Side-chain swaps in a minibinder against a GatB/YqeY domain protein

A glutamine sits in the middle of this site, a neutral, polar side chain on a helix crowded with glutamates and arginines. It belongs to the target, a GatB/YqeY domain-containing protein from Hyphomicrobiales. Every structure and binding outcome here comes from prediction, not measurement.

Target sequence: MDGGTRMKTRLRADLCAAMKRGGRREAALVRSLIAALDNAEAVPARPEQASLVRHDFGSRSADVERRRLSDQQVRDVLASEIEQRERAAAELDRLGEREQAALLRADALSATRYLAG

Starting binder, 65 residues: SDDEEKRRMILMLLKMIDFLRDLLADINADDAADDDDKEERERLVKAINSAREMLRDVLRSPPNP

Here is the predicted structure of the unmutated complex.
Amino acid sequence: MDGGTRMKTRLRADLCAAMKRGGRREAALVRSLIAALDNAEAVPARPEQASLVRHDFGSRSADVERRRLSDQQVRDVLASEIEQRERAAAELDRLGEREQAALLRADALSATRYLAG
Amino acid sequence: SDDEEKRRMILMLLKMIDFLRDLLADINADDAADDDDKEERERLVKAINSAREMLRDVLRSPPNP
């Protein structure tokens, strides 16, 4: 089991638990982290992979189109999500959006628990 | 240059990223994958990446004099 699948399994369990508690904000955060991992796993379309040799039969395998993530790559994705929120919070705070900045900082802090694994 | 415009842009980009991620989640929940769904997913992935890059650019401090 690759790092991306392992982390998403954990995140999906936490999403389910948050939804059962009615924790809308935690659920939204966890959903966004799952989406960030899904996004990192997506393989960009390449012209070579659209080879004309097979167009008459139209056969394509989707299972070769997903990038597997190492544990370090998963941490990098999550660290990027945390950094984005911290930087956005700092700038919104400077611009007078203190409530939104506080919410983003709380989300970033909550997300750091996933870096320990 | 306008602080108010920067504030609005940051808030808009954050909302846009959340919205696009919800659309991507909807497509991923549909197990009836076909070529149109794969292209739409790729377009959403690219749009999310672009929005995040725009957010990084907006959050960048002005060059120090």
């Amino acid at each position: 089991m690759d790092g991306g699948t392992r982390m998403k399994t954990r995140l999906r369990a936490d999403l389910c638990a948050a939804m059962k508690r009615g924790g809308r904000r935690e659920a939204a955060l966890v959903r966004s982290l799952i989406a960030a991992l899904d996004n990192a796993e997506a393989v960009p379309a390449r012209p070579e992979q659209a080879s004309l040799v097979r167009h008459d039969f139209g056969s394509r395998s989707a299972d070769v189109e997903r990038r597997r993530l190492s544990d370090q790559q998963v941490r990098d994705v999550l660290a990027s999500e945390i950094e984005q929120r911290e930087r956005a919070a700092a700038e919104l705070d400077r611009l007078g959006e203190r409530e939104q900045a506080a919410l983003l900082r709380a989300d970033a802090l909550s997300a750091t628990r996933y870096l320990a694994g | 240059s306008d602080d108010e415009e920067k504030r609005r842009m940051i808030l808009m980009l954050l909302k846009m990223i959340d919205f696009l991620r919800d659309l991507l989640a909807d497509i991923n929940a549909d197990d009836a994958a076909d070529d149109d769904d794969k292209e739409e997913r790729e377009r959403l992935v690219k749009a999310i990446n672009s929005a995040r890059e725009m957010l990084r650019d907006v959050l960048r401090s002005p060059p120090n004099p």

That glutamine is target Gln84. The binder's first helix runs from the target's Leu92 and Leu95 toward its Ala35, while the second passes target Asn39, Gln84 and Ala88. Every swap is in the binder, and each mutant is built on the running best, initially the starting design.

Binding after R52V and L59M is predicted to be much weaker. On the binder's second helix, Arg52 hydrogen-bonds to target Ser80 and Gln84 and forms a salt bridge with Glu81, whereas the short, nonpolar valine only grazes Gln84. Met59 keeps the leucine's packing against target Arg87, Ala88 and Glu91. The lost polar network is the likelier culprit, though the swaps aren't separated.

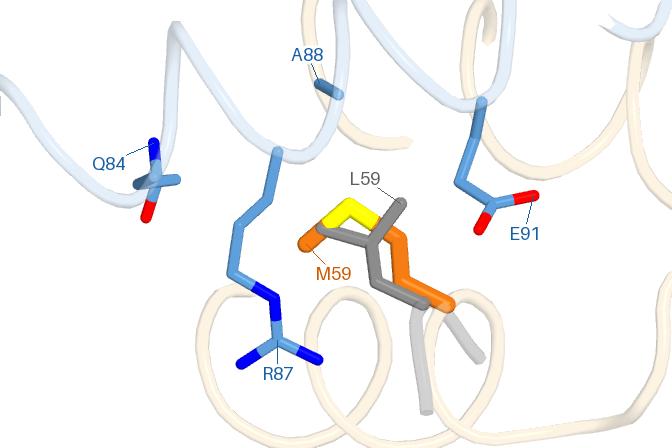
L59M beside target Gln84, Arg87, Ala88 and Glu91, with the old side chain gray, the new one orange and target residues blue. Here and below, any dashes link polar atoms that lie close in one sampled model; the text goes by what most predictions agree on, which may be fewer bonds.

So here's the deal with the K6R and L55Y mutant: it is predicted to bind far worse. On the first helix, Arg6 keeps the lysine's salt bridge to target Glu91 but loses touch with Leu95. On the second, Tyr55 rests on target Gln84 as the leucine does, hydrogen-bonds to its backbone and reaches Ala88. These contacts don't readily explain so large a drop.

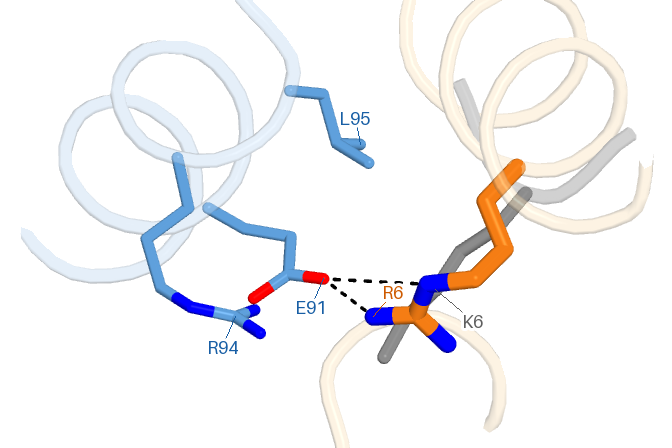
K6R with target Glu91, Arg94 and Leu95.

If you make L14W and R21G in the first helix, predicted binding goes way down. Binder Leu14 only skims the target, while tryptophan presses against its Gln84, Arg85, Ala88 and Leu104. Glycine gives up Arg21's salt bridge to target Glu81 and most of its contact with Ala35, and binder Arg52 loses its hydrogen bonds. Either crowding near Gln84 or the missing charge could be responsible.

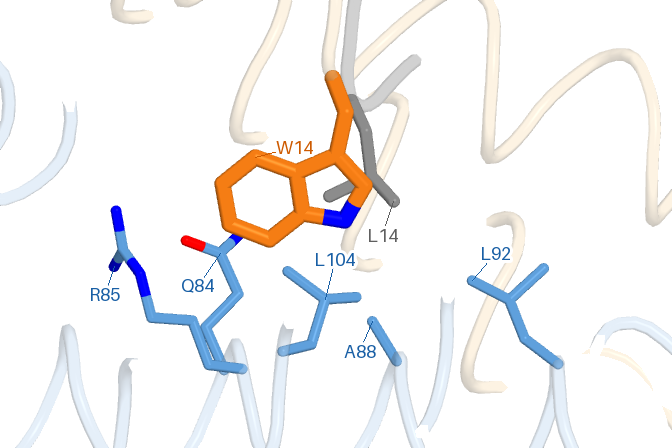
L14W among target Gln84, Arg85, Ala88, Leu92 and Leu104.

The K6R and L11M swaps are expected to leave the binder about as able to bind as before. Arg6 again holds target Glu91 and lets go of Leu95. Met11, also on the first helix, keeps the leucine's contacts with target Leu92 and Glu97 and adds Gln100. A similar hydrophobic side chain seems acceptable here, but neither swap is kept.

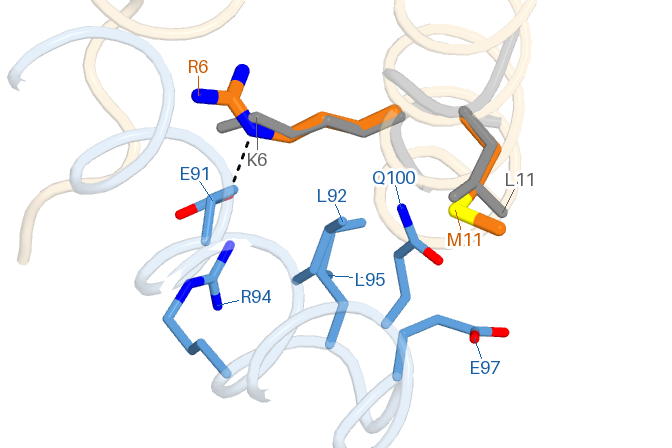
K6R and L11M with target Glu91, Leu92, Leu95, Glu97 and Gln100.

From what the model says, N28K with R60E likely has little effect on binding. Binder Asn28, on the first helix, brushes target Asp38, and the lysine finds no steady partner. On the second helix, Glu60 turns a glancing encounter between arginines into a salt bridge with target Arg87. That sensible charge pairing brings no net gain in this mutant, so the starting design stays.

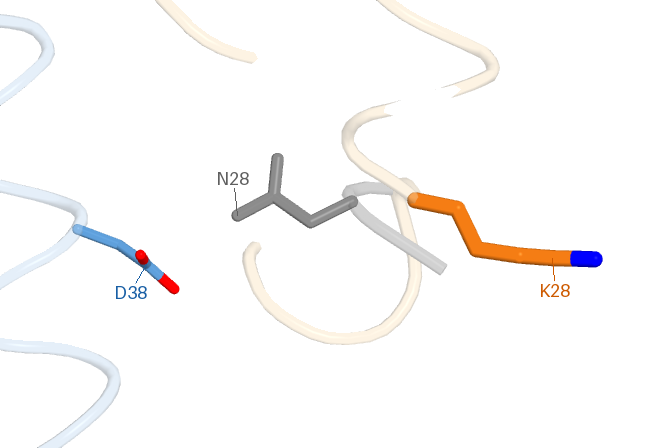
N28K near target Asp38.

If R7M goes ahead, the running best is predicted to remain the better binder by far. Arg7, early in the binder's first helix, lies against target Leu95 and forms a salt bridge with Glu97. With methionine, the binder can't be placed on the target with any confidence. Methionine is long and flexible but uncharged, which suggests that the charge matters.

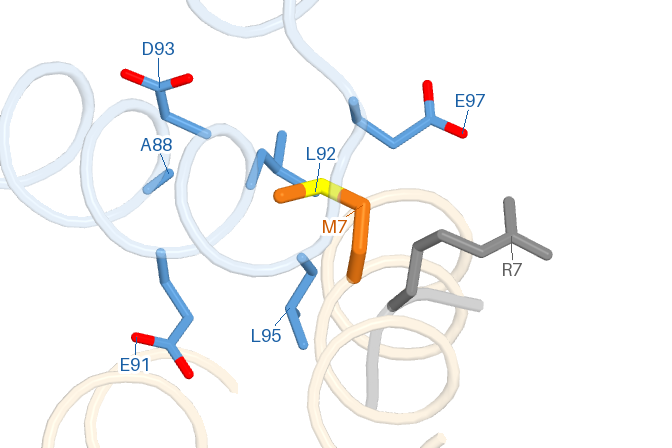
R7M laid onto the earlier design's pose, with target Glu91, Leu92, Leu95 and Glu97.

Binding after I17N is computed to be weaker. Ile17, midway along the binder's first helix, only just reaches target Gln84, and asparagine makes no lasting contact. Binder Leu24 picks up target Ala35, but binder Arg52 loses its hydrogen bond to Gln84. The isoleucine may help indirectly, by supporting the side chains around it.

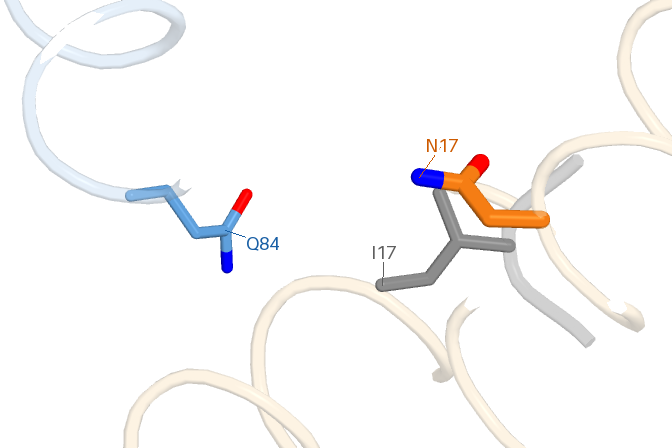
I17N near target Gln84.

Here's the deal with the R7F mutant: it binds worse in the prediction. The binder sits differently, with Phe7 against target Gln84, Arg85 and Leu104 in place of the arginine's Leu95 and Glu97. The ring finds a surface to lie on, but apparently can't hold the original arrangement without a salt bridge.

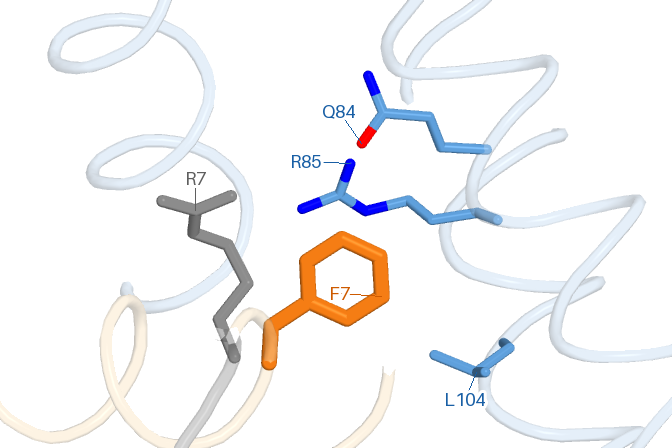
R7F with target Gln84, Arg85 and Leu104, the old binder laid onto the new pose.

If you make R7Y and R52Y, modelled binding falls sharply. These binder arginines pair with target Glu97 and Glu81 respectively, and neutral tyrosines can't supply that charge. No reliable placement emerges, so there are no new contacts to interpret and no way to divide the blame.

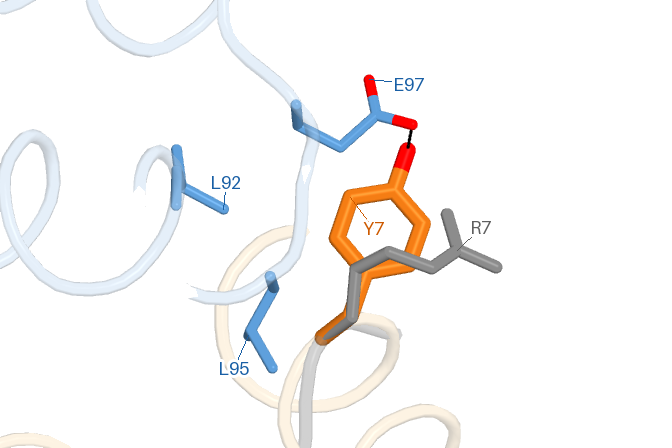
R7Y with target Leu92, Leu95 and Glu97.

The R56P swap is expected to leave the binder less able to bind. Arg56, on its second helix, has only a faint contact with target Arg87. Proline has no steady one, and binder Val45 also slips off target Asn39. Proline lacks the backbone NH that a helix needs, so distortion is a plausible cause.

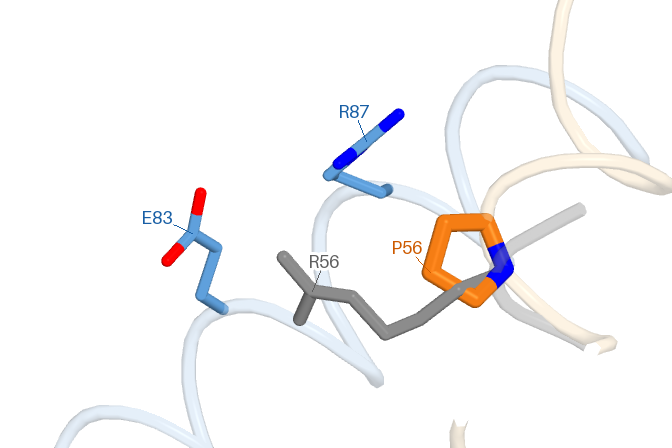
R56P near target Glu83 and Arg87.

Going by the model, R21W with R56I likely diminishes binding a great deal. Trp21 lies on target Ser32 and Ala35 but forfeits the arginine's salt bridge to Glu81, while Ile56 trades a brush with target Arg87 for packing on Gln84. The binder shifts, its Arg52 losing target Ser80 and its Leu55 losing Gln84. The new packing seems to come at the expense of the existing fit.

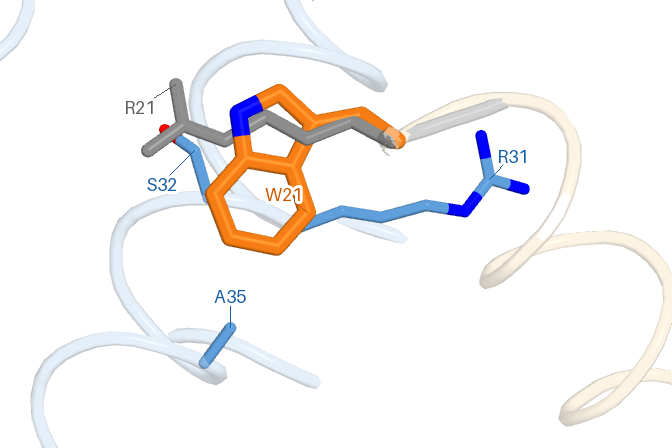
R21W with target Arg31, Ser32 and Ala35, the old binder laid onto the new pose.

If R21K goes ahead, the running best is predicted to be outperformed. Lysine keeps the arginine's salt bridge to target Glu81 and its packing on Ala35, and still sits near the like-charged Arg85. It also nestles against target Ser32 and hydrogen-bonds to it, while binder Ile48 gains contact with target Asn39. The smaller charged tip probably fits this spot better. This mutant becomes the running best.

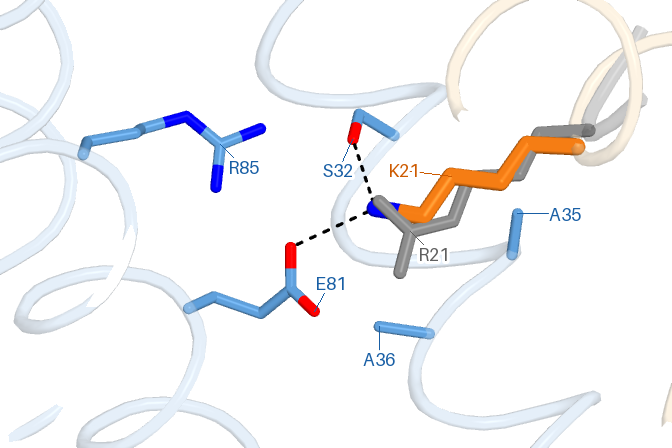
R21K among target Ser32, Ala35, Ala36, Glu81 and Arg85.

Binding after R7L is predicted to be much weaker than for the Lys21 design. The arginine's contacts with target Leu95 and Glu97 vanish, and the binder settles in another orientation, with Leu7 only grazing target Arg25 and Leu104. Even beside a target leucine, hydrophobicity alone doesn't appear to be enough.

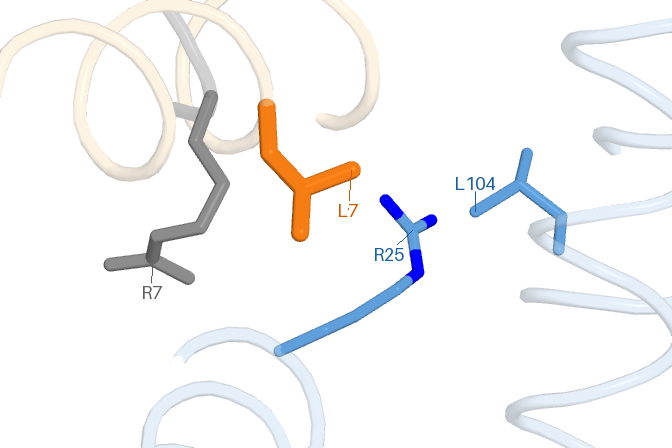
R7L with target Arg25 and Leu104, the old binder laid onto the new pose.

So here's the deal with K6R alone: it is predicted to bind about the same. This time arginine reproduces the lysine's contacts, lying on target Glu91 and Leu95 and pairing with Glu91, still close to the positive Arg94. Binder Lys6 stays. The result points to L55Y as the trouble in the earlier pair, although that mutant has a different residue at position 21.

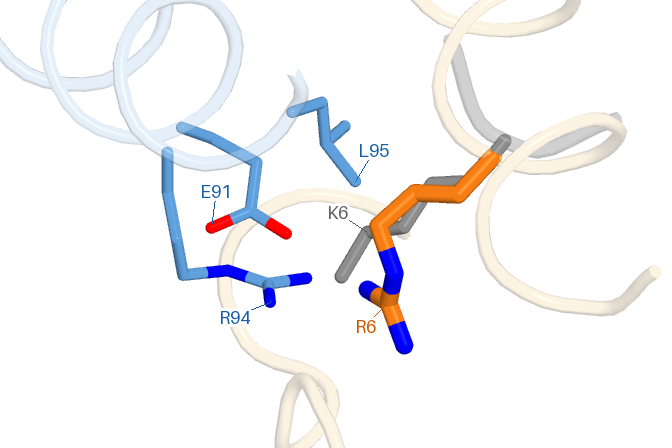
K6R beside target Glu91, Arg94 and Leu95.

If you make R7G, predicted binding drops steeply. Glycine has no side chain to reach target Leu95 or Glu97, and the binder again docks differently. Glycine may also loosen the helix, but the simplest reading of all the swaps at position 7 is that the arginine's salt bridge helps set the orientation.

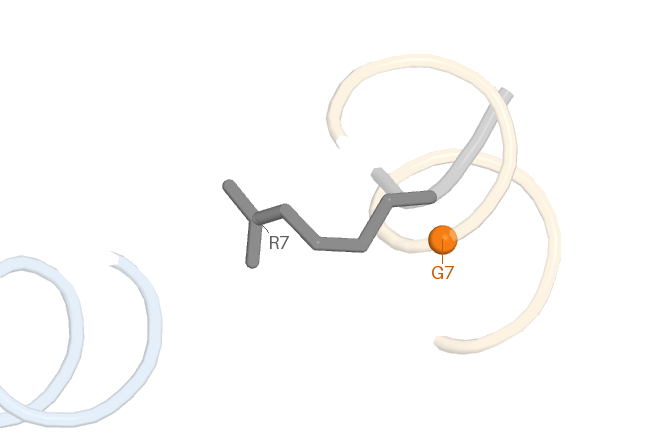
R7G, with the old binder laid onto the new pose and no target residue close enough to draw.

The E4D swap is expected to leave the binder just about as able to bind. Neither glutamate nor aspartate makes steady contact with the target from this spot early in the first helix, and the charge is unchanged. The swap isn't carried forward.

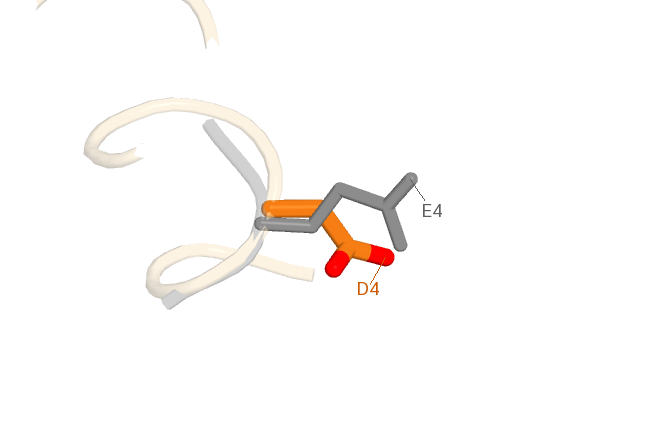
E4D, with no target residue close enough to draw.

From what the model says, E42F likely makes no real difference to binding. Glu42, on the binder's second helix, touches target Ala45 and hydrogen-bonds to its backbone. Phenylalanine instead leans on the neighboring target Val43 and Pro44. Trading a polar contact for nonpolar ones seems to come out even, and Glu42 stays.

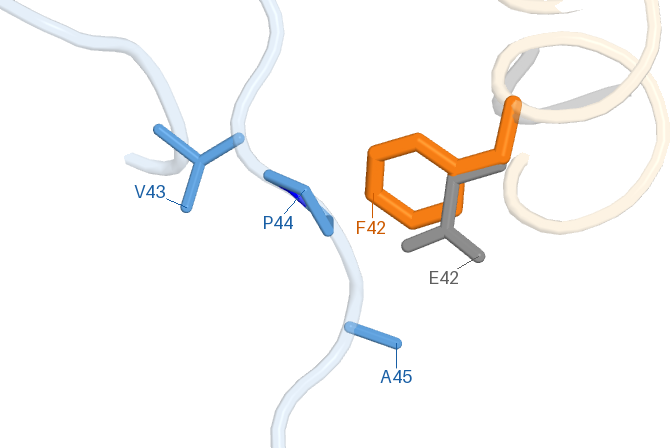
E42F with target Val43, Pro44 and Ala45.

If A25L and A33D go ahead, the running best is predicted to be beaten. Ala25, on the binder's first helix, has no steady contact, whereas leucine reaches target Arg31, Ile34 and Ala35. In the binder's loop, Ala33 skims target Arg60 and Glu65, and aspartate holds on to neither. Elsewhere, binder Asp22 gains a salt bridge to target Arg31, and binder Pro63 comes off target Arg94. The added leucine packing is a plausible explanation, but neither swap is tested alone. Both are kept.

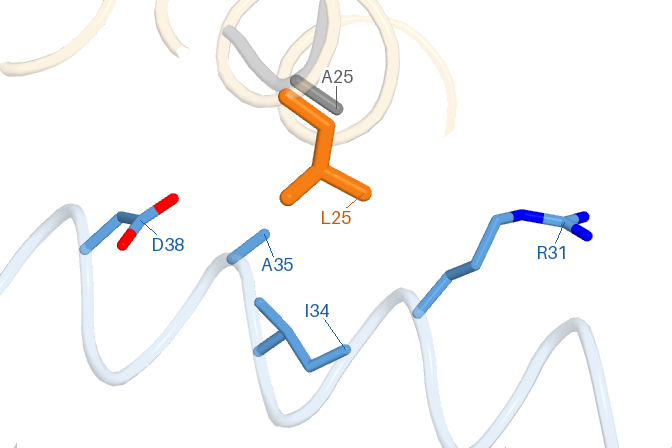
A25L with target Arg31, Ile34, Ala35 and Asp38.

The best design overall carries R21K, A25L and A33D. Its interface is confidently modelled, and it is predicted to bind far better than the start.

Final sequence: SDDEEKRRMILMLLKMIDFLKDLLLDINADDADDDDDKEERERLVKAINSAREMLRDVLRSPPNP

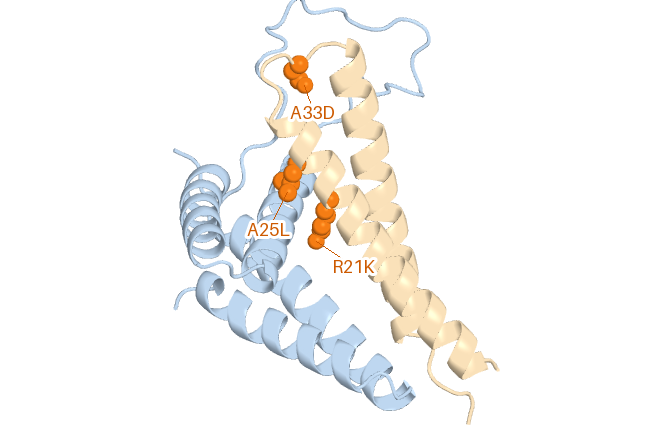
The whole final complex, with the target pale blue, the binder pale orange and the side chains that differ from the start as orange spheres.

For this target, the predictions favor positive binder side chains facing its glutamates. The clearest case is Arg7 opposite target Glu97, where every replacement tried does worse. Position 21 prefers lysine to arginine between target Ser32 and Glu81, while position 6 takes either opposite target Glu91. Binder Arg52 ties together target Ser80, Glu81 and Gln84 and looks worth keeping, though it is only ever changed alongside another residue.

Around those charges, the favored design uses medium-sized aliphatic side chains: binder Ile10 and Leu11 on target Leu92, binder Leu55 and Leu59 along target Gln84 to Glu91, and binder Val45 and Ile48 at target Asn39. Binder Leu25 extends this packing to target Ile34 and Ala35, and position 17 does better with isoleucine than asparagine. Binder positions 4 and 42 tolerate the swaps tried.

The predictions argue against trading those salt bridges for hydrophobic contacts, against proline in the second helix and, less certainly, against large aromatics at binder positions 14 and 55, beside target Gln84. Extra contacts alone don't promise better predicted binding, and both improved mutants add theirs while leaving the existing salt bridges in place.